# Shaping a minibinder against an Lcl C-terminal domain

Our target is an Lcl C-terminal domain-containing protein from Pseudoalteromonas, or possibly one domain of it.

Target sequence: MKLIKLFSMLSLFISQISMAQTCYDADLVATTPSSRFVQSDNGTVEDQLTGLMWMRCSIGQTYNSTTKACDNEAQQVTWQQALKTAKSTTFADFSDWHLPDYKQLASIVERQCVDPAVNAVLFPNTLAENYWSSTSSIDKADHAWAYAFYSGKNNLKNKNADVYLRLVRFAK

The site spans loops with exposed hydrophobic side chains and neighboring strands rich in lysine and asparagine.

Our starting minibinder, 76 residues long: SIKKLIKFVDKLIEKQKKIAKKGSPKQKLLARKAIIILKRMKKILKKAEKNGASEDDRDEFDNLFEDFFDILEEAA

A model of the two together, with the target as the first chain:
Amino acid sequence: MKLIKLFSMLSLFISQISMAQTCYDADLVATTPSSRFVQSDNGTVEDQLTGLMWMRCSIGQTYNSTTKACDNEAQQVTWQQALKTAKSTTFADFSDWHLPDYKQLASIVERQCVDPAVNAVLFPNTLAENYWSSTSSIDKADHAWAYAFYSGKNNLKNKNADVYLRLVRFAK
Amino acid sequence: SIKKLIKFVDKLIEKQKKIAKKGSPKQKLLARKAIIILKRMKKILKKAEKNGASEDDRDEFDNLFEDFFDILEEAA
Repeated sequence: MKLIKLFSMLSLFISQISMAQTCYDADLVATTPSSRFVQSDNGTVEDQLTGLMWMRCSIGQTYNSTTKACDNEAQQVTWQQALKTAKSTTFADFSDWHLPDYKQLASIVERQCVDPAVNAVLFPNTLAENYWSSTSSIDKADHAWAYAFYSGKNNLKNKNADVYLRLVRFAK
Repeated sequence: SIKKLIKFVDKLIEKQKKIAKKGSPKQKLLARKAIIILKRMKKILKKAEKNGASEDDRDEFDNLFEDFFDILEEAA
């Protein structure tokens, strides 16, 4: 029992170490400075520049107001499942969450960071992977736009691929 | 061949690692982004060599290739 517990704790430490972000904030100007946002203990942040309110955690994670972290594993779903999840989600006493469109999702990309390309104080435990937008591709009907938070680049993904998501609402 | 592409990607990774150690802050950031992209490209190439590439693998490789060229253009 104690030996198994120690091995489990060691695995958790190794996993956390392997998820290190790199930011160049000392020499580069942030594109999503924390001062632009109003943080709330209910797991939301309001972007004062765009008037958008974001979930701090990826879908599948749980916001911990004590640690300011997003606990548990994030979910990956198909594009249609992502849209359905948004429509059925009630969170922080709001039920008007939606899957961000391409421009909305771009607004939270942190250009001075990689792995992930996000302000991790605002959006803790964000996966350095693709996140769905609601924007369908004009040229490829079976594809939709995502953002790759490993680099901050927009990507086309097949709608049947399993991809992460973060929900947004208009703050009003 | 896929083996030749993997070797070429490995050479690109090593070049970017040198820049990530010695460059300006912007060059270090772009080199770090490039290393991430190249490692993901290599993973897809290794999968393709062993098992062939799915349509999703080819889509992701094309996205990574475009991202890498955008990084090189920004660095120029």

Binder helix 2 lies across the loops at target Y24, L28, V114 and Y150, while helix 3 follows target K153 through K157. Target residues are always marked as such; all others belong to the binder. Every structure and binding change here is computed by a prediction model, not measured. Each round makes substitutions in the baseline, the best design so far.

## 1. I36D/D70Q

Is I36D/D70Q an upgrade? No, it is a large predicted downgrade. I36 rests against target V114, D115 and Y150, and D70 forms a salt bridge with target K153. The variant cannot be placed reliably. Plausibly, aspartate fits poorly between hydrophobic groups and another acid, while glutamine forfeits the charge pairing.

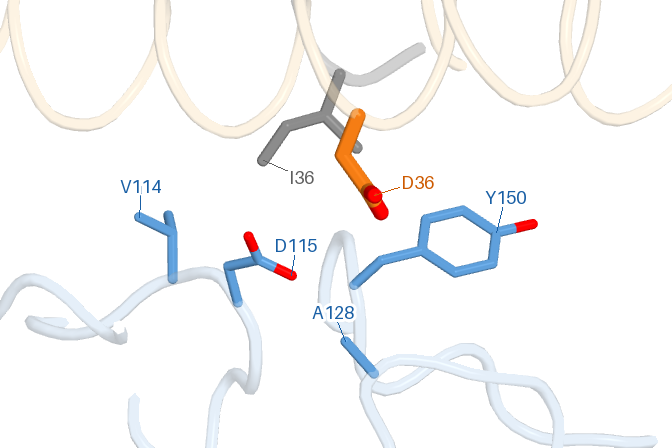
I36D beside target V114, D115 and Y150, with the old side chain gray, the new one orange and target residues blue. Throughout, dashed lines are the polar contacts of just the one model drawn; the text follows the consensus of the predictions, so the two can differ.

## 2. D10H/G23K/L29K

With D10H/G23K/L29K, would binding suffer? Yes, predicted binding suffers badly, and no dependable arrangement emerges. D10 and G23 make no lasting target contact, whereas L29 nestles among target Y24, L28 and Q112. Putting a charge in that patch is the likeliest culprit.

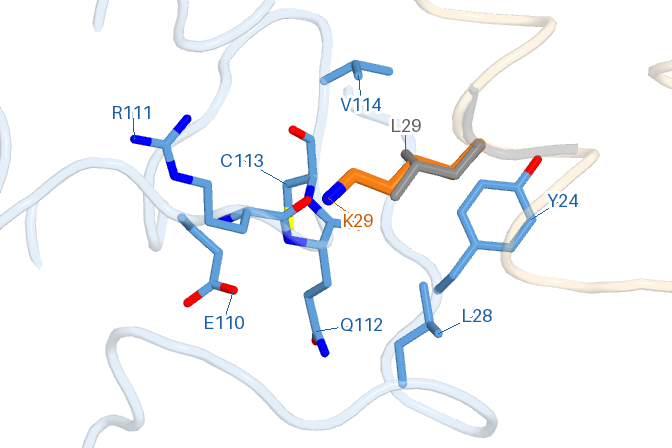
L29K overlaid on the baseline pose, near target Y24, L28 and Q112.

## 3. F8D/L29K/R32K

True or false: F8D/L29K/R32K would outperform the baseline? False, it is predicted to do far worse, with its placement uncertain. Leucine again gives way to lysine, and R32, which leans on target V114, changes too. F8 lies outside the interface, but replacing it with an acid could unsettle the fold.

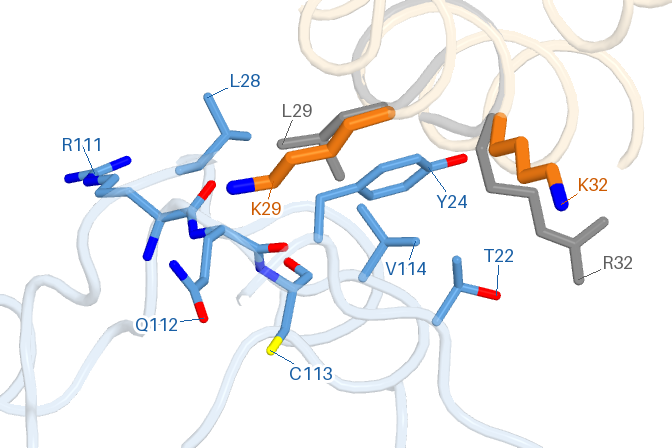
L29K/R32K overlaid on the baseline pose, near target Y24, L28 and V114.

## 4. D59Q/D67Q

We need a binder at least as good as the baseline. Does D59Q/D67Q clear that bar? Yes, by a wide predicted margin, and it becomes the baseline.

The binder shifts, and position 59 trades its hydrogen bond with target H143 for one with target K140. Position 67 gives up target S151, stays against target K153, and hydrogen-bonds to target N155 and the backbone of target N154. Glutamine reaches farther than aspartate and both donates and accepts hydrogen bonds, which may suit this strand.

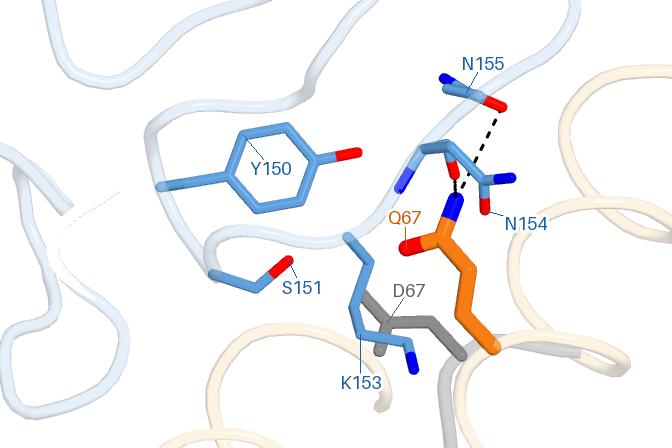
D67Q beside target S151, K153, N154 and N155.

## 5. K28A/E60K

Does K28A/E60K weaken or strengthen the grip? It greatly weakens the predicted grip, leaving no trustworthy pose. Alanine removes most of the side chain that lies against target Y24. E60 hydrogen-bonds to target N155 and pairs with target K157, so lysine probably turns attraction into repulsion.

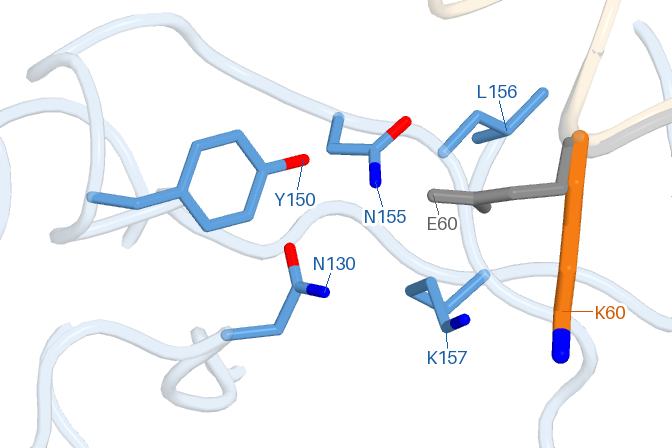
E60K overlaid on the baseline pose, near target N155 and K157.

## 6. K28R/Q67S

How does binding shift, if at all, with K28R/Q67S? The prediction shifts sharply downward. R28 stays against target Y24 and even adds a salt bridge to target D27. But S67 only grazes target K153 and N154, suggesting that glutamine's lost hydrogen bonds outweigh the new bridge.

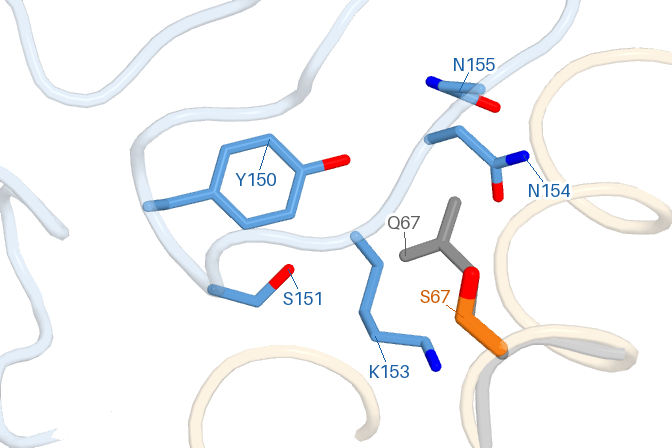
Q67S beside target K153, N154 and N155.

## 7. P25I/L29Q/D56S

Is P25I/L29Q/D56S an upgrade? No, it is a steep predicted downgrade, without a reliable pose. P25 touches target D27 and L28, L29 occupies its hydrophobic patch, and D56 hydrogen-bonds to target N158. Another polar residue at 29 is suspicious, though any of the three could contribute.

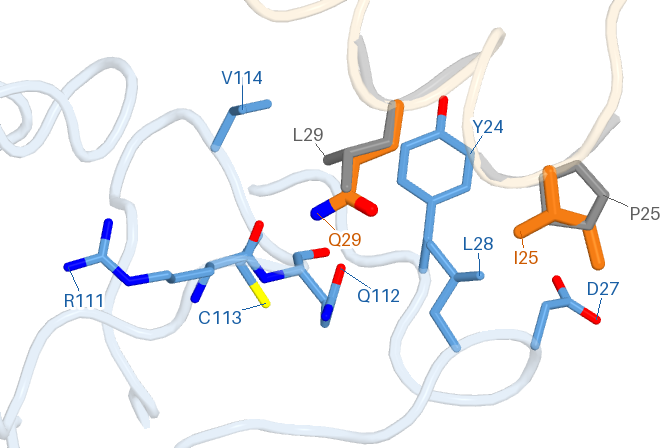
P25I/L29Q overlaid on the baseline pose, near target Y24, D27, L28 and Q112.

## 8. R40N/E60L

If we make R40N/E60L, does binding suffer? Yes, severely in the prediction, and the binder's position becomes unclear. R40 pairs with target E129, hydrogen-bonds to the backbone of target A128 and lies against target Y150. Asparagine lacks its reach and charge, and L60 cannot pair with target K157, so both salt bridges are presumably gone.

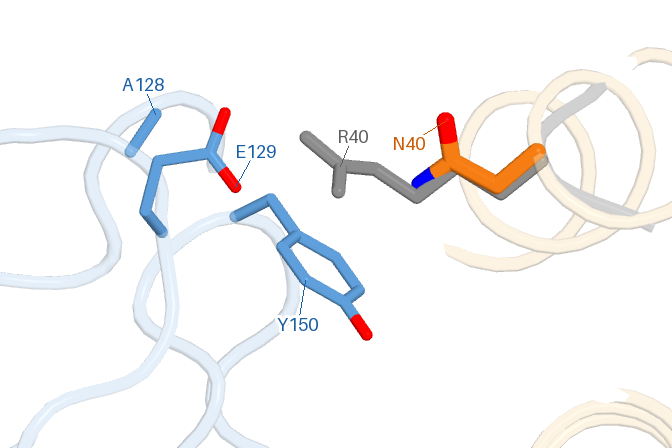
R40N overlaid on the baseline pose, near target A128, E129 and Y150.

## 9. K39E/Q59D

True or false: K39E/Q59D would beat the baseline? False, they are predicted to roughly tie, and the baseline stays. Position 39 makes no steady contact either way. D59 forms a salt bridge with target K140 and regains its hydrogen bond to target H143. Since this reversal seems harmless, D67Q probably supplies most of the gain in round 4.

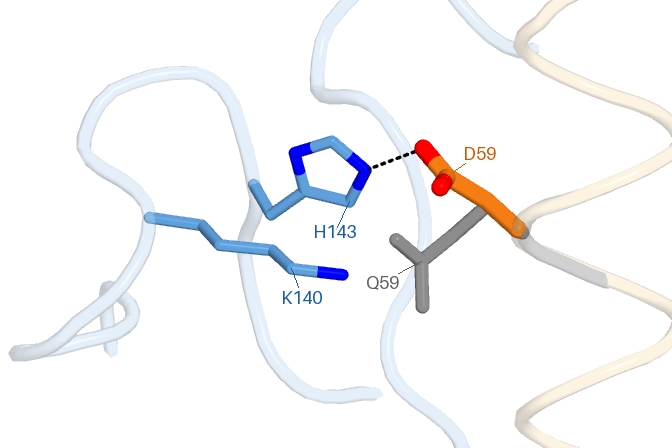
Q59D beside target K140 and H143.

## 10. I37S/R40H/N63S

Does I37S/R40H/N63S at least match the baseline? No, predicted binding falls far short, with no convincing placement. I37 touches target S151, and N63 hydrogen-bonds to target N155 and the backbone of target L156. Serines may be too short for these jobs, and histidine is unlikely to preserve arginine's bridge to target E129.

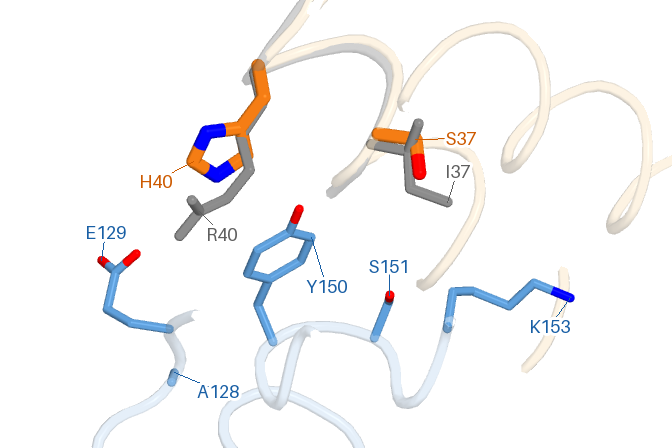
I37S/R40H overlaid on the baseline pose, near target E129, Y150 and S151.

## 11. R32D/E60D/N63Q

Does R32D/E60D/N63Q loosen or tighten the grip? It tightens the predicted grip, giving a new baseline.

Position 32 leaves target T22 to press against target Y24 and hydrogen-bond with it. D60 loses the bond to target N155 but keeps the bridge to target K157. Q63 retains its backbone bond and now rests on target N155 and L156. Elsewhere, Q59 gains hydrogen bonds while K33 loses its bond to target S151. A closer fit may explain the gain, but no substitution can be credited alone.

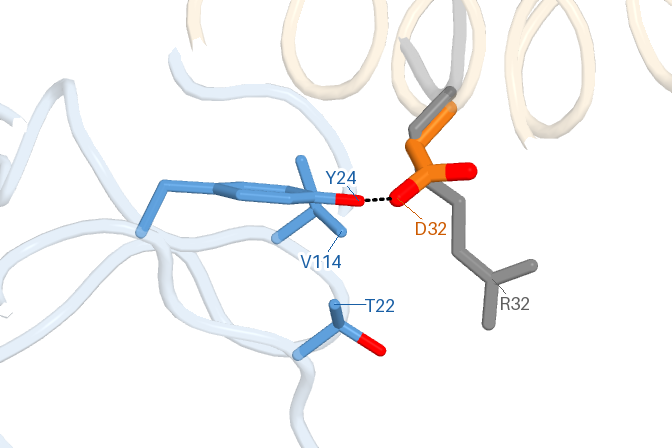
R32D beside target T22, Y24 and V114.

## 12. K33I/I36A

Which way, if any, does K33I/I36A move binding? Predicted binding moves upward, and we carry both forward.

I33 gives up lysine's hydrogen bond to the backbone of target R111 and sits against target V114 and S151. A36 lets go of target V114 and D115, keeping target Y150, while D32 now reaches target V114. A hydrophobic residue at 33 with less bulk at 36 may seat the helix better.

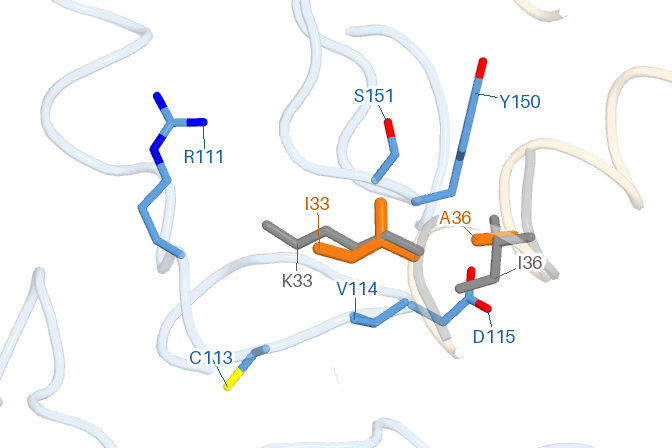
K33I/I36A beside target V114, D115, Y150 and S151.

## 13. P25A/D32K/R40K

Is P25A/D32K/R40K an upgrade? No, it is a predicted downgrade. K40 reproduces arginine's contacts, and A25 keeps target D27 while swapping target L28 for target Y24. K32, however, loses the hydrogen bond and merely brushes target T22, Y24 and V114, making it the likeliest cause.

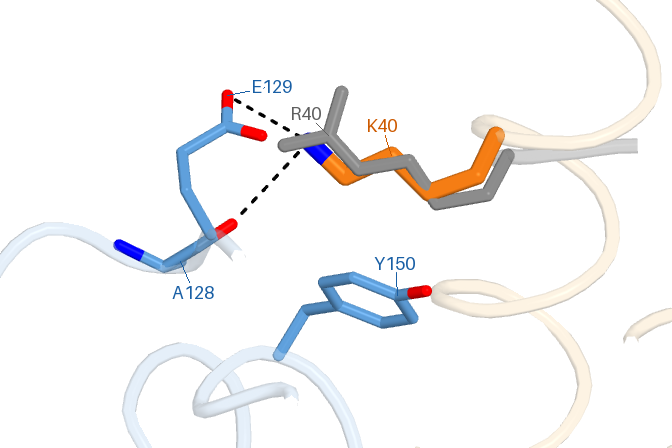
R40K beside target A128, E129 and Y150.

## 14. K26A/A36Y

Would binding suffer with K26A/A36Y? Yes, predicted binding drops heavily. Position 26 hardly meets the target either way. Y36 adds contact with target V114 and a hydrogen bond to target D115, yet D32 loses target V114 and I33 loses target S151. The large ring may prop its neighbors away.

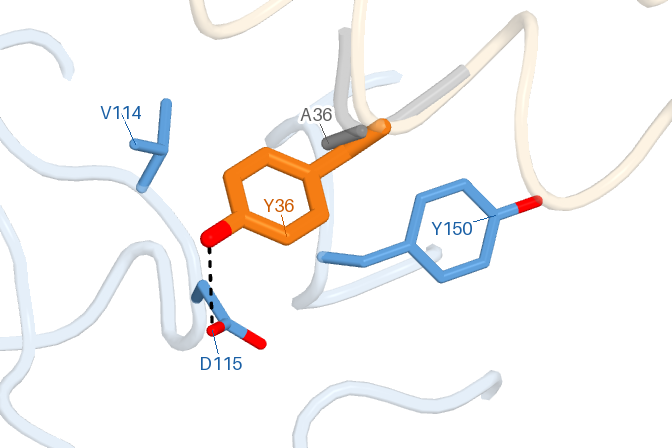
A36Y beside target V114, D115 and Y150.

## 15. D32F/Q59F/Q63L

True or false: D32F/Q59F/Q63L would outperform the baseline? False, it is predicted to trail far behind. All three new side chains touch the target, but the hydrogen bonds to target Y24, K140, H143 and the target L156 backbone disappear. Hydrophobic contact apparently cannot replace them.

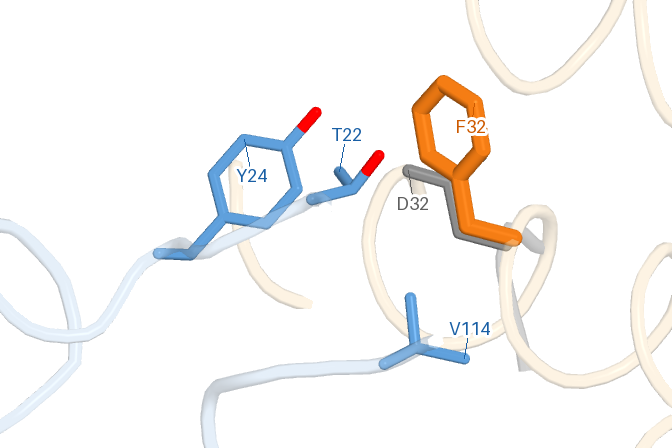
D32F beside target T22, Y24 and V114.

## 16. L29R/D56S

Does L29R/D56S clear the bar set by the baseline? No, its predicted binding falls far short. R29 keeps target Y24 but loses target L28 and Q112. It hydrogen-bonds to the backbone of target R111, bringing two positive charges close. S56 lets go of target N158. Both changes plausibly hurt.

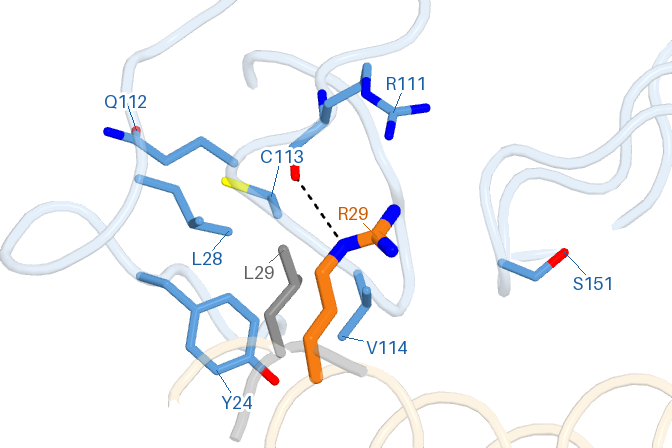
L29R beside target Y24, L28, R111 and Q112.

## The resulting design

The best design comes from round 12 and carries R32D/K33I/I36A/D59Q/E60D/N63Q/D67Q. It is predicted to bind far better than the start, with a confidently modelled interface.

Final sequence: SIKKLIKFVDKLIEKQKKIAKKGSPKQKLLADIAIAILKRMKKILKKAEKNGASEDDRQDFDQLFEQFFDILEEAA

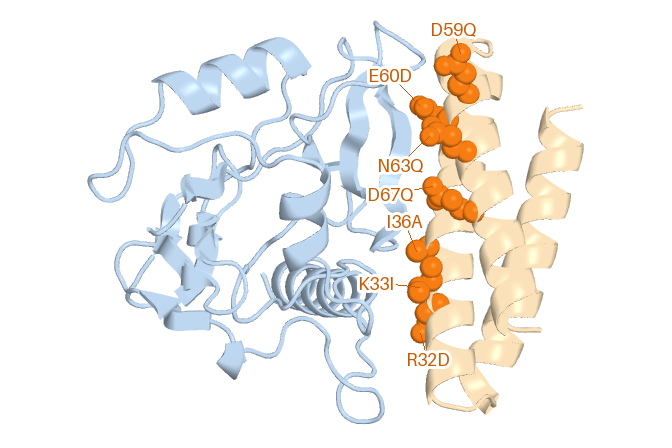
The final complex, with the target pale blue, the binder pale orange and side chains that differ from the start as orange spheres.

So what does this target want? On helix 2, the predictions favor leucine at 29 against target Y24 and L28, aspartate at 32 hydrogen-bonding to target Y24, and hydrophobic I33 together with small A36. Position 40 appears to need a long, positive side chain that reaches target E129.

On helix 3, they favor polar partners: an acid at 60 for target K157, and glutamines at 63 and 67 that reach the strand's backbone. D56 supplies a bond to target N158, and position 59 seems to accept glutamine or aspartate.

Because substitutions come in groups, these preferences remain inferences. With that caution, the predictions argue against polar or charged residues at 29, an acid or large ring at 36, losing the charges at 40 and 60, serine at 67, and trading hydrogen bonds for hydrophobic bulk.